Side-chain variation in a minibinder against a Pseudomonas histidine kinase

The target, a Pseudomonas histidine kinase or possibly one domain of it, has this sequence: MLNGNEWQQLHAEFLSDTQTLMCRADECLSHLELISDDRDAMECLLTTLQHIAGEADTHGVETVSGFARQLRYLLYFAHAAGQLQPKALHTLKCCFELMAWQLELIDPQTGSLALDDCEQRDLLDAFACQCGAGTRAHNVAVNPGWTVSGGKYDGLAPERADHREAP

The starting design is a minibinder of 65 residues: SEQAEIAILFARLLAGEGAEASAIAERLKELPGGQDEFDHIREVFKPAEHPQIVEVEREFLRLNQ

Co-folded model of the target and the binder:
């Protein structure tokens, strides 16, 4: 039986792997600050969020897994609509910072994270609004926000059924 | 904005985070241009790959008939 840090000892690889993923995300975010339409950096972020969500789900950290999945879908919508505006990019950075803080707050004995999701919701709302405000340039139509012309997003879609979401 | 609300609802639906297809369909029906927004979502997230989108399709059709 484990003493005092039972969950942490059983899940040490998860914590180490997510730290590596956070560092990779930070590198991709730094690239996007310099080149806002860097497709390789954006695809790296989408893949990184997919991995964080999968690892967190496998290890029962539902709060982080759910946040990462929601953020990934919003980021994919934003990417399909064009480049991220600086304010949206800043909010995206705050999302990754929040995930890093939440991972540090996991109870090492039980693996529980006793935080409500208000901060997550606030950041997701802000990100979505900022992406919507920044994408209107391509549409003459009265459809503000996420809309882009054309159907060129198949290669950037989240992975097909490989990431089986409940249900 | 309403587009941001719809995007968040779909992100929650696809992520399995408590969003309901019927509620999304109702918001799409109320939104001016909701059909166009839903068409865009279906172009980005193909229904063949996302059963949750198929469920929203069914609810949206039901409400518009």
């Amino acid at each position: 039986m484990l003493n005092g840090n039972e969950w942490q000892q059983l899940h040490a690889e998860f914590l180490s792997d997510t730290q590596t993923l956070m560092c990779r995300a930070d590198e991709c975010l730094s690239h996007l600050e310099l080149i806002s339409d860097d497709r390789d950096a954006m695809e790296c972020l989408l893949t990184t969020l997919q991995h964080i969500a999968g690892e967190a789900d496998t290890h029962g950290v539902e709060t982080v897994s759910g946040f990462a999945r929601q953020l990934r879908y919003l980021l994919y919508f934003a990417h399909a609509a064009g480049q991220l505006q600086p304010k949206a990019l800043h909010t995206l950075k705050c999302c990754f910072e929040l995930m890093a803080w939440q991972l540090e707050l996991i109870d090492p004995q039980t693996g529980s994270l006793a935080l409500d999701d208000c901060e997550q919701r606030d950041l997701l709302d802000a990100f979505a609004c900022q992406c919507g405000a920044g994408t209107r340039a391509h549409n003459v139509a009265v459809n503000p926000g996420w809309t882009v012309s054309g159907g060129k997003y198949d290669g950037l879609a989240p992975e097909r059924a490989d990431h089986r979401e409940a249900p | 904005s309403e587009q941001a609300e719809i995007a968040i609802l779909f992100a929650r639906l696809l992520a399995g985070e408590g969003a309901e297809a019927s509620a999304i369909a109702e918001r799409l029906k109320e939104l001016p241009g909701g059909q166009d927004e839903f068409d865009h979502i279906r172009e980005v997230f193909k229904p063949a790959e996302h059963p949750q989108i198929v469920e929203v399709e069914r609810e949206f059709l039901r409400l518009n008939q």

The site is a helical surface of the target, where Tyr73, Leu74, Tyr76 and Phe77 form a largely aromatic patch, flanked by Arg69 and Gln70 and by a stretch running from Leu124 to Cys129. The binder's first helix lies across this surface, while its third helix and the following loop meet the aromatic rings. All structures and changes in binding described here are predictions rather than measurements. Each design is made from, and compared with, the best one so far, called the reference.

The mutation E49G, in a binder loop, ranks lower than the starting design. Neither residue makes a lasting contact with the target, but the binder moves, bringing its Ala11 against target Gln70 and its His50 against target Tyr73. These added contacts do not explain the result; glycine may make the loop too flexible.

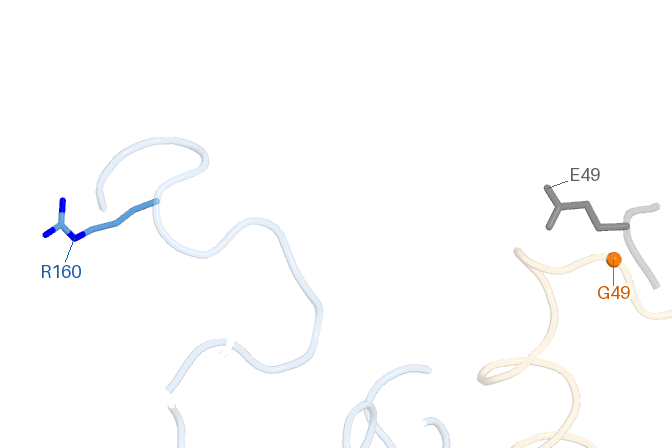
The E49G mutation and target Arg160, with the old side chain in gray, the new one in orange and the target in blue, as in all close-ups. These views use one predicted model apiece and draw its polar contacts as dashes; the text follows the consensus of the predictions, so the two can differ.

Combining A4S, I8A and A11L in the first helix is expected to hurt. In the reference, Ala4 meets target Ala128 and Cys129, Ile8 lies against target Leu74, Leu124, Asp125 and Ala128, and Ala11 also touches Leu74. The variant cannot be placed reliably. Lost bulk at position 8 and crowding at position 11 are both plausible causes.

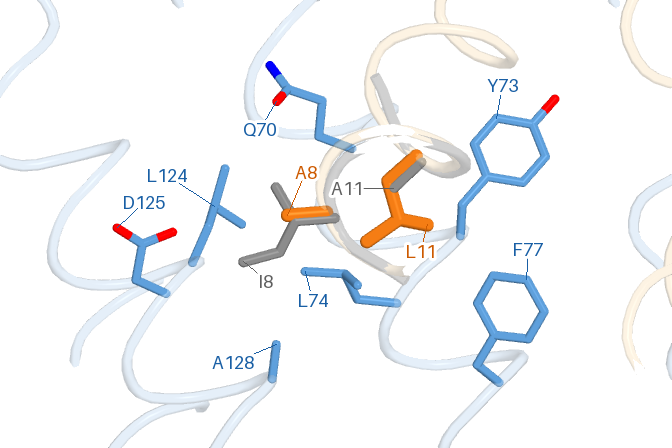
A11L and I8A laid onto the reference pose, with target residues including Tyr73, Leu74, Leu124 and Ala128.

With H40S in the third helix, the binder is predicted to bind more weakly. Neither histidine nor serine engages the target consistently, although the binder resettles and its Ala11 reaches target Gln70. The contacts leave the decline unexplained.

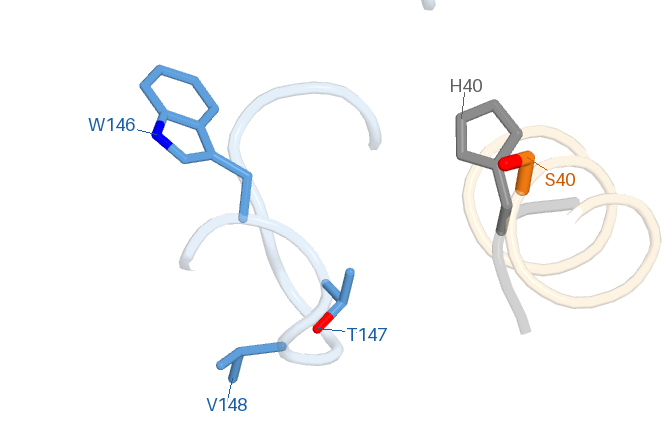
H40S with target Trp146, Thr147 and Val148.

The design carrying F10L, E17H and E37R is far superior by the score and becomes the reference. Binder Phe10 and Glu37 had no stable partners on the target, whereas Leu10 in the first helix and Arg37 in the third both rest against target Phe77. In the loop after the first helix, His17 trades the glutamate's salt bridge with target Arg69 for hydrogen bonds to target Glu62 and Arg69. As the binder adjusts, its Ala11 gains target Tyr73 and its Ile8 leaves target Leu74. Enclosing Phe77 with leucine and the long arginine side chain may drive the gain, but this design alone cannot apportion credit.

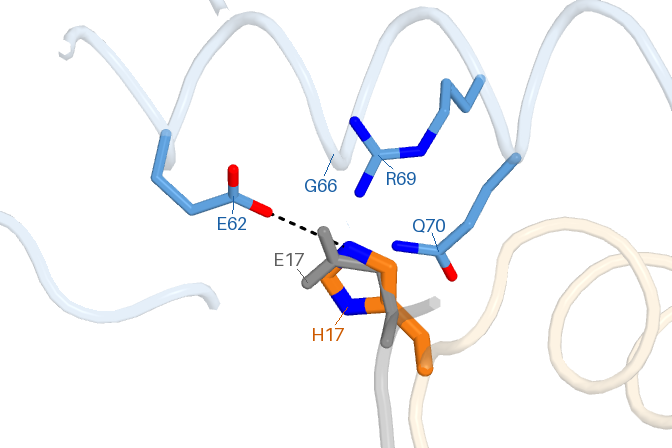
E17H with target Glu62, Gly66, Arg69 and Gln70.

Together, Q3F, S22D and I41L rank far lower than this reference, and no dependable binding mode emerges. Of the original binder residues, only Ile41 has a regular contact, with target Phe77. Leucine may fit that ring less well, or aspartate may destabilize the second helix.

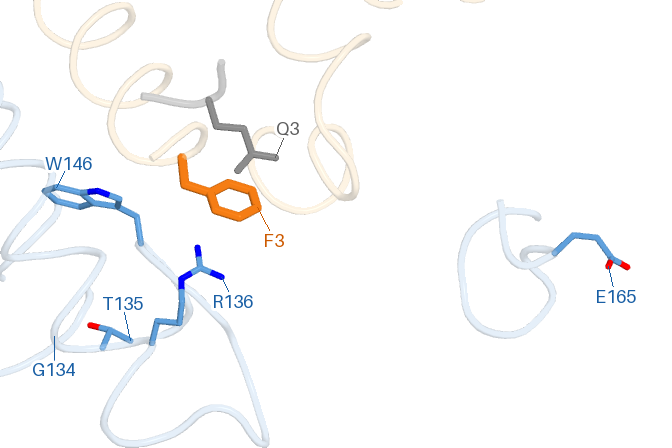
Q3F with target Gly134, Thr135, Arg136, Trp146 and Glu165.

A design with S1E, A11L and R12Y is predicted to bind much more weakly, and its position on the target is uncertain. In the reference, Ser1 only grazes target Cys129, Ala11 sits against target Tyr73 and Leu74, and Arg12 lies along target Gln70 near the positive charge of target Arg121. Any relief from removing that repulsion appears to be outweighed, perhaps because leucine is too large for position 11.

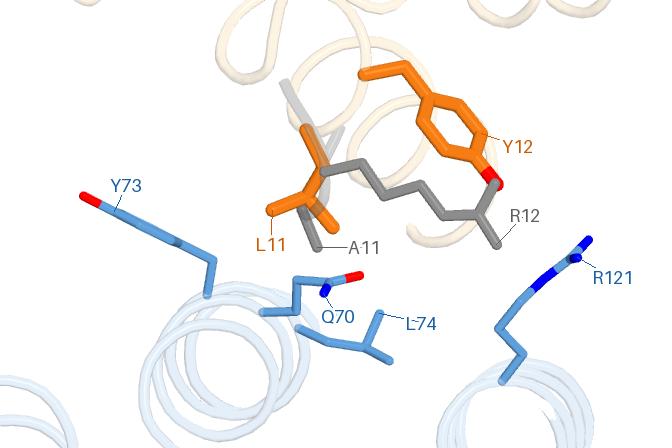
A11L and R12Y superimposed on the reference pose, with target Gln70, Tyr73, Leu74 and Arg121.

The mutations A11V, L14I and V44L give a design that is far inferior by the score. Binder Ala11 and Leu14 normally share target Tyr73, while Val44 fits against target Tyr76, Phe77 and Ala80. All the replacements are hydrophobic, yet the complex can no longer be modelled with confidence, which suggests that shape matters as well as hydrophobicity.

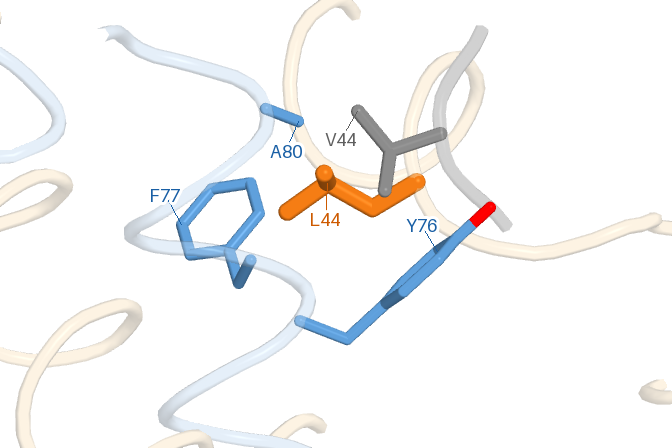
V44L laid onto the reference pose, with target Tyr76, Phe77 and Ala80.

Introducing I8G, I41V and E43L is expected to hurt greatly. The first two remove carbon from side chains that touch the target, at Asp125 and Ala128 for binder Ile8 and at Phe77 for binder Ile41, while Glu43 has no regular partner. No clear arrangement is predicted. Glycine could also loosen the first helix, though the effects cannot be separated.

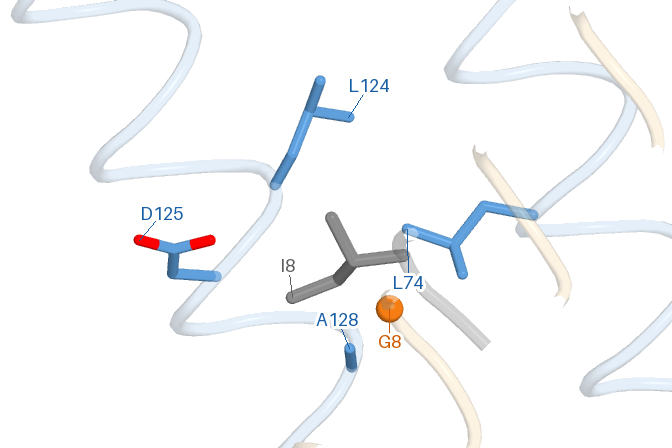
I8G overlaid on the reference pose, with target Leu74, Leu124, Asp125 and Ala128.

The combination of A11F, D36N and R37F ranks far lower and leaves the binder's placement unresolved. Binder Asp36 has no persistent contact in the reference, but the other mutations replace Arg37 beside target Phe77 and put a ring where Ala11 meets target Tyr73 and Leu74. Crowding at position 11 is again a reasonable, unproven explanation.

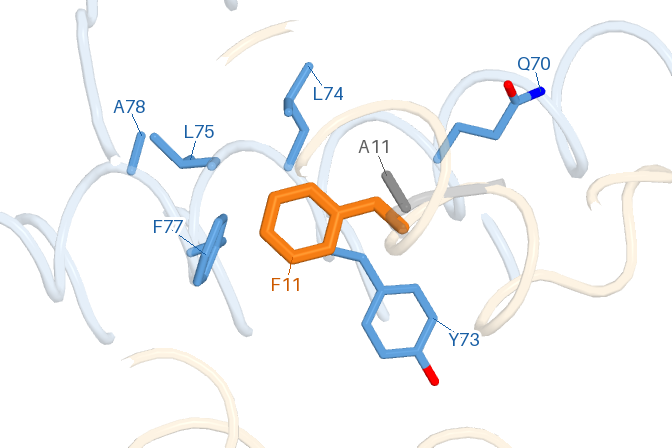
A11F laid onto the reference pose, with target residues including Gln70, Tyr73, Leu74 and Phe77.

With I8N alone, predicted binding is much weaker. Isoleucine offers a nonpolar surface to target Asp125 and Ala128, whereas the asparagine variant finds no convincing fit. Since the two side chains are similar in size, the likely costs are burying a polar amide and weakening the helix.

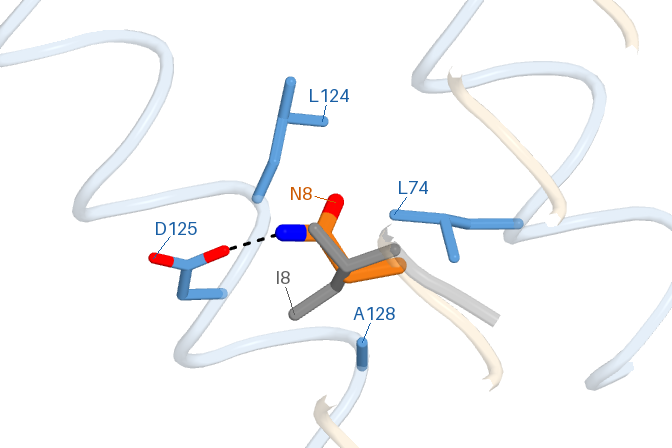
I8N with target Leu74, Leu124, Asp125 and Ala128.

The A15T design is far inferior by the score. Binder Ala15, near the end of the first helix, nestles among target Arg69, Gln70 and Tyr73, and its backbone forms a hydrogen bond with Arg69. The threonine variant has no trustworthy orientation, probably because so close an approach leaves little room for a larger side chain.

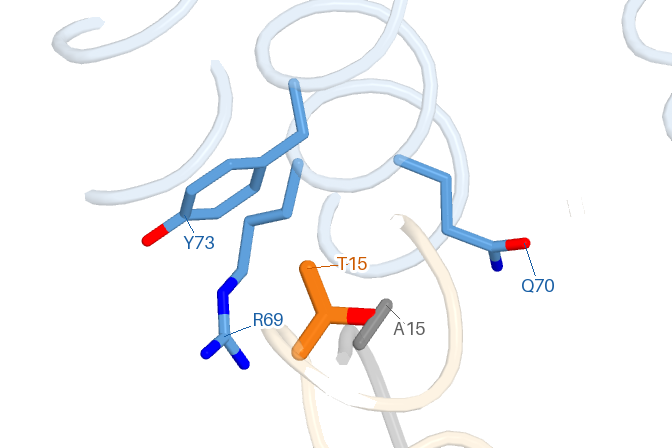
A15T with target Arg69, Gln70 and Tyr73.

The mutation F45D, in the loop after the third helix, is expected to hurt severely. Binder Phe45 joins target Tyr73, Tyr76 and Phe77 in an aromatic cluster. A short, charged aspartate presumably cannot replace that broad nonpolar contact, and the modelled complex becomes unreliable.

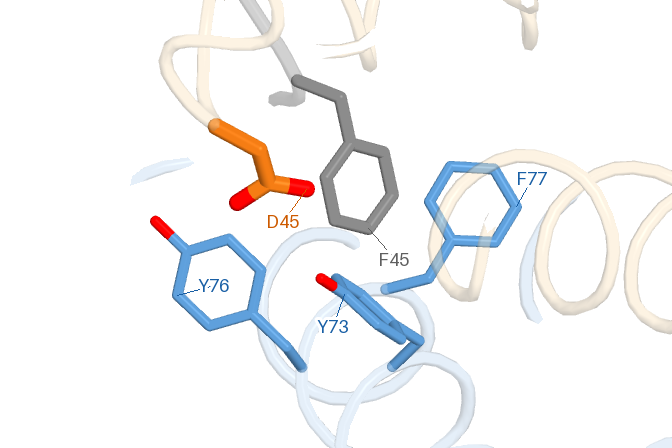
F45D superimposed on the reference pose, with target Tyr73, Tyr76 and Phe77.

A design combining Q3F, I8A and R37H ranks far lower. Binder Gln3 makes no sustained contact, but Ile8 reaches target Asp125 and Ala128, and Arg37 reaches target Phe77. Shortening both could weaken separate parts of the interface, although the variant's structure is too uncertain to show this.

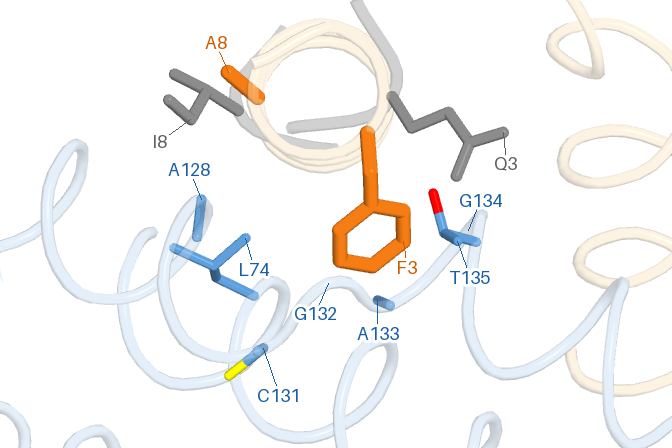
Q3F and I8A laid onto the reference pose, with target Leu74, Ala128 and Cys131 to Thr135.

With H17E, the binder is predicted to bind more tightly, and this design becomes the reference, retaining Leu10 and Arg37. The restored glutamate gives up the histidine's hydrogen bonds and regains the salt bridge with target Arg69 as the binder repositions. That pairing apparently outweighs the nearby negative charge of target Glu62. The comparison also shows that F10L and E37R, as a pair, supply the earlier gain without E17H.

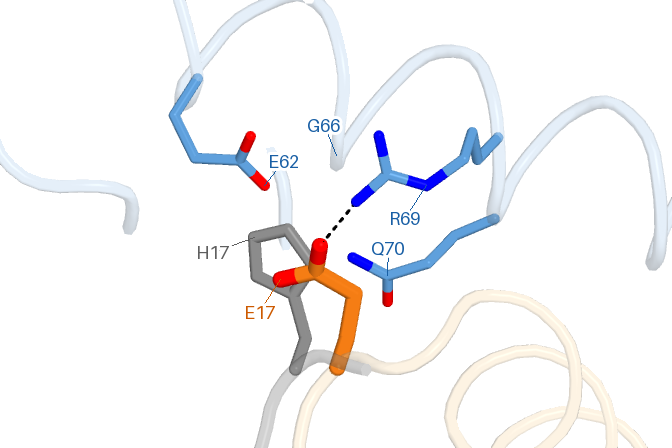
H17E with target Glu62, Gly66, Arg69 and Gln70.

Making A4I, L14F and F45Y together yields a design far inferior by the score. Each enlarges a binder residue already in contact: Ala4 with target Ala128 and Cys129, Leu14 with target Tyr73, and Phe45 with the aromatic cluster. The binder has no well-defined seat afterwards, consistent with overfilling at one or more of these places.

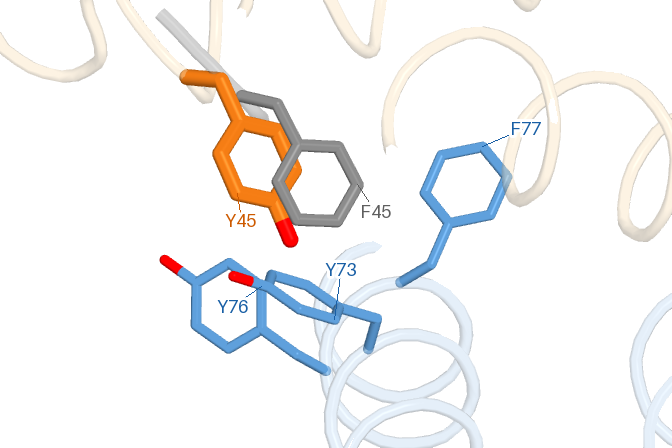
F45Y overlaid on the reference pose, with target Tyr73, Tyr76 and Phe77.

On its own, E43L in the third helix ranks lower. Neither side chain holds a contact with the target, but the binder moves so that its Ala7, Arg37 and His40 all leave target Phe77, while its His50 gains a hydrogen bond to target Tyr73. The cost seems indirect and may come from uncovering Phe77.

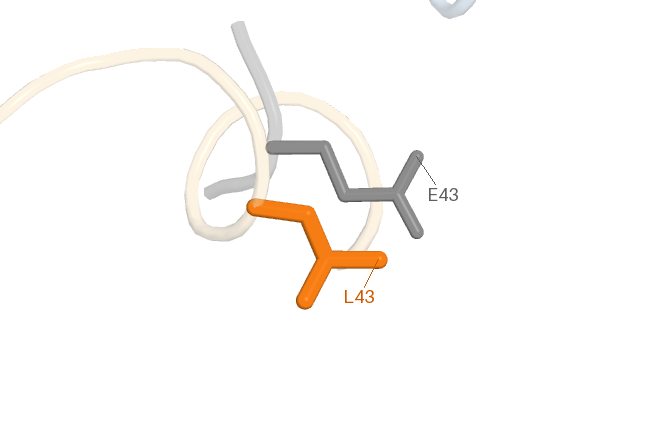
E43L with the old binder laid onto the new pose and no target residue near enough to draw.

The single mutation L14I is expected to hurt greatly. Binder Leu14 leans against target Tyr73, and its isomer leaves the docking in doubt. Moving the branch next to the backbone probably spoils the fit to the ring or suits the helix less well.

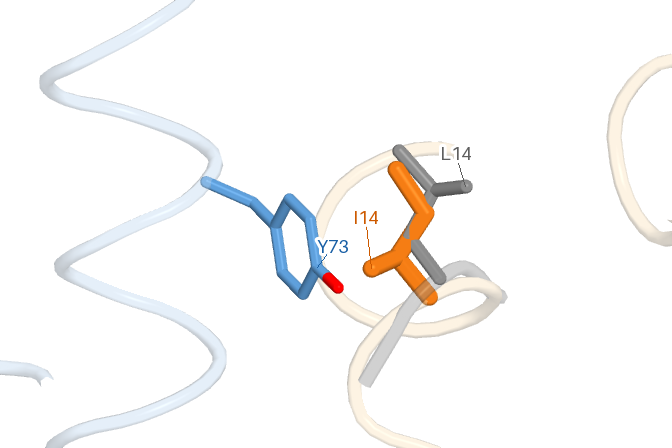
L14I laid onto the reference pose, with target Tyr73.

The design with R12Q, A15D and E17D is predicted to bind much more weakly. Binder Gln12 only brushes target Gln70, and the shorter Asp17 no longer holds target Arg69. Binder Asp15 takes over that salt bridge but lacks the alanine's backbone hydrogen bond and its contacts with target Gln70 and Tyr73. The displaced binder also withdraws Arg37, His40 and Val44 from target Phe77, with His40 meeting target Trp146 instead. A relocated salt bridge seems unable to compensate for the lost packing.

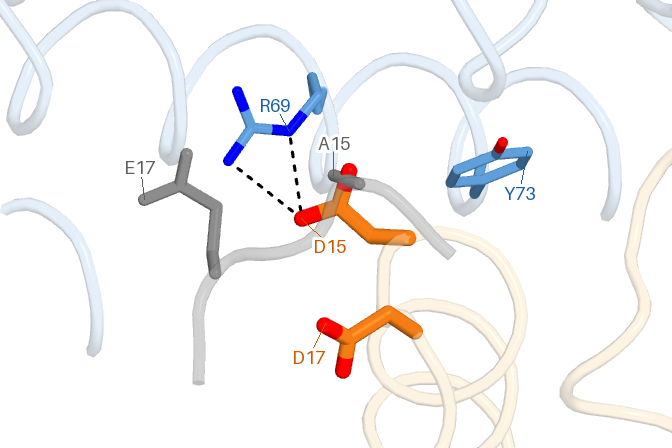
A15D and E17D with target Arg69 and Tyr73, the old binder laid onto the new pose.

The best design overall differs from the start only by F10L and E37R, ranks far higher than it, and has a confidently predicted interface: SEQAEIAILLARLLAGEGAEASAIAERLKELPGGQDRFDHIREVFKPAEHPQIVEVEREFLRLNQ

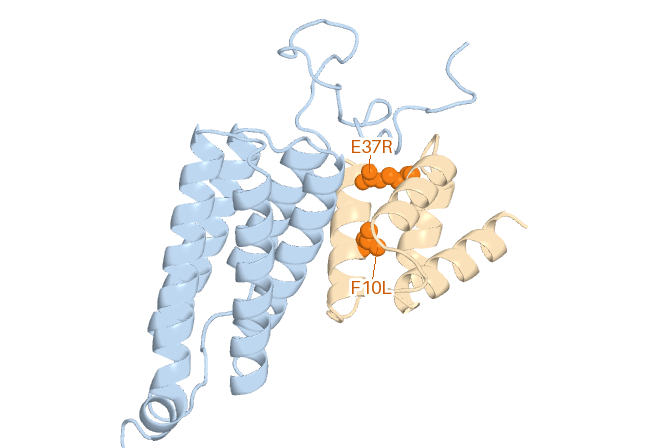
The whole final complex, with the target in pale blue, the binder in pale orange and the side chains changed by F10L and E37R as orange spheres.

The predictions favor a binder that closely covers the target's aromatic patch. Binder Leu10 and Arg37, supported as a pair, join Ala7, His40, Ile41 and Val44 around target Phe77, while leucine at binder position 14 and phenylalanine at 45 cover target Tyr73. At the edges, they favor a nonpolar isoleucine at binder position 8, facing target Asp125 and Ala128, and glutamate at 17 to pair with target Arg69. Where the first helix runs close to the target, alanine is preferred at 15 and probably at 11 and 4, although those two are changed only alongside other mutations. The changes to avoid are added bulk at these alanines, polar residues at 8 or 45, and branching next to the backbone at 14 or 15. Even binder Glu43 and Glu49, which lack direct contacts, rank above their tested replacements.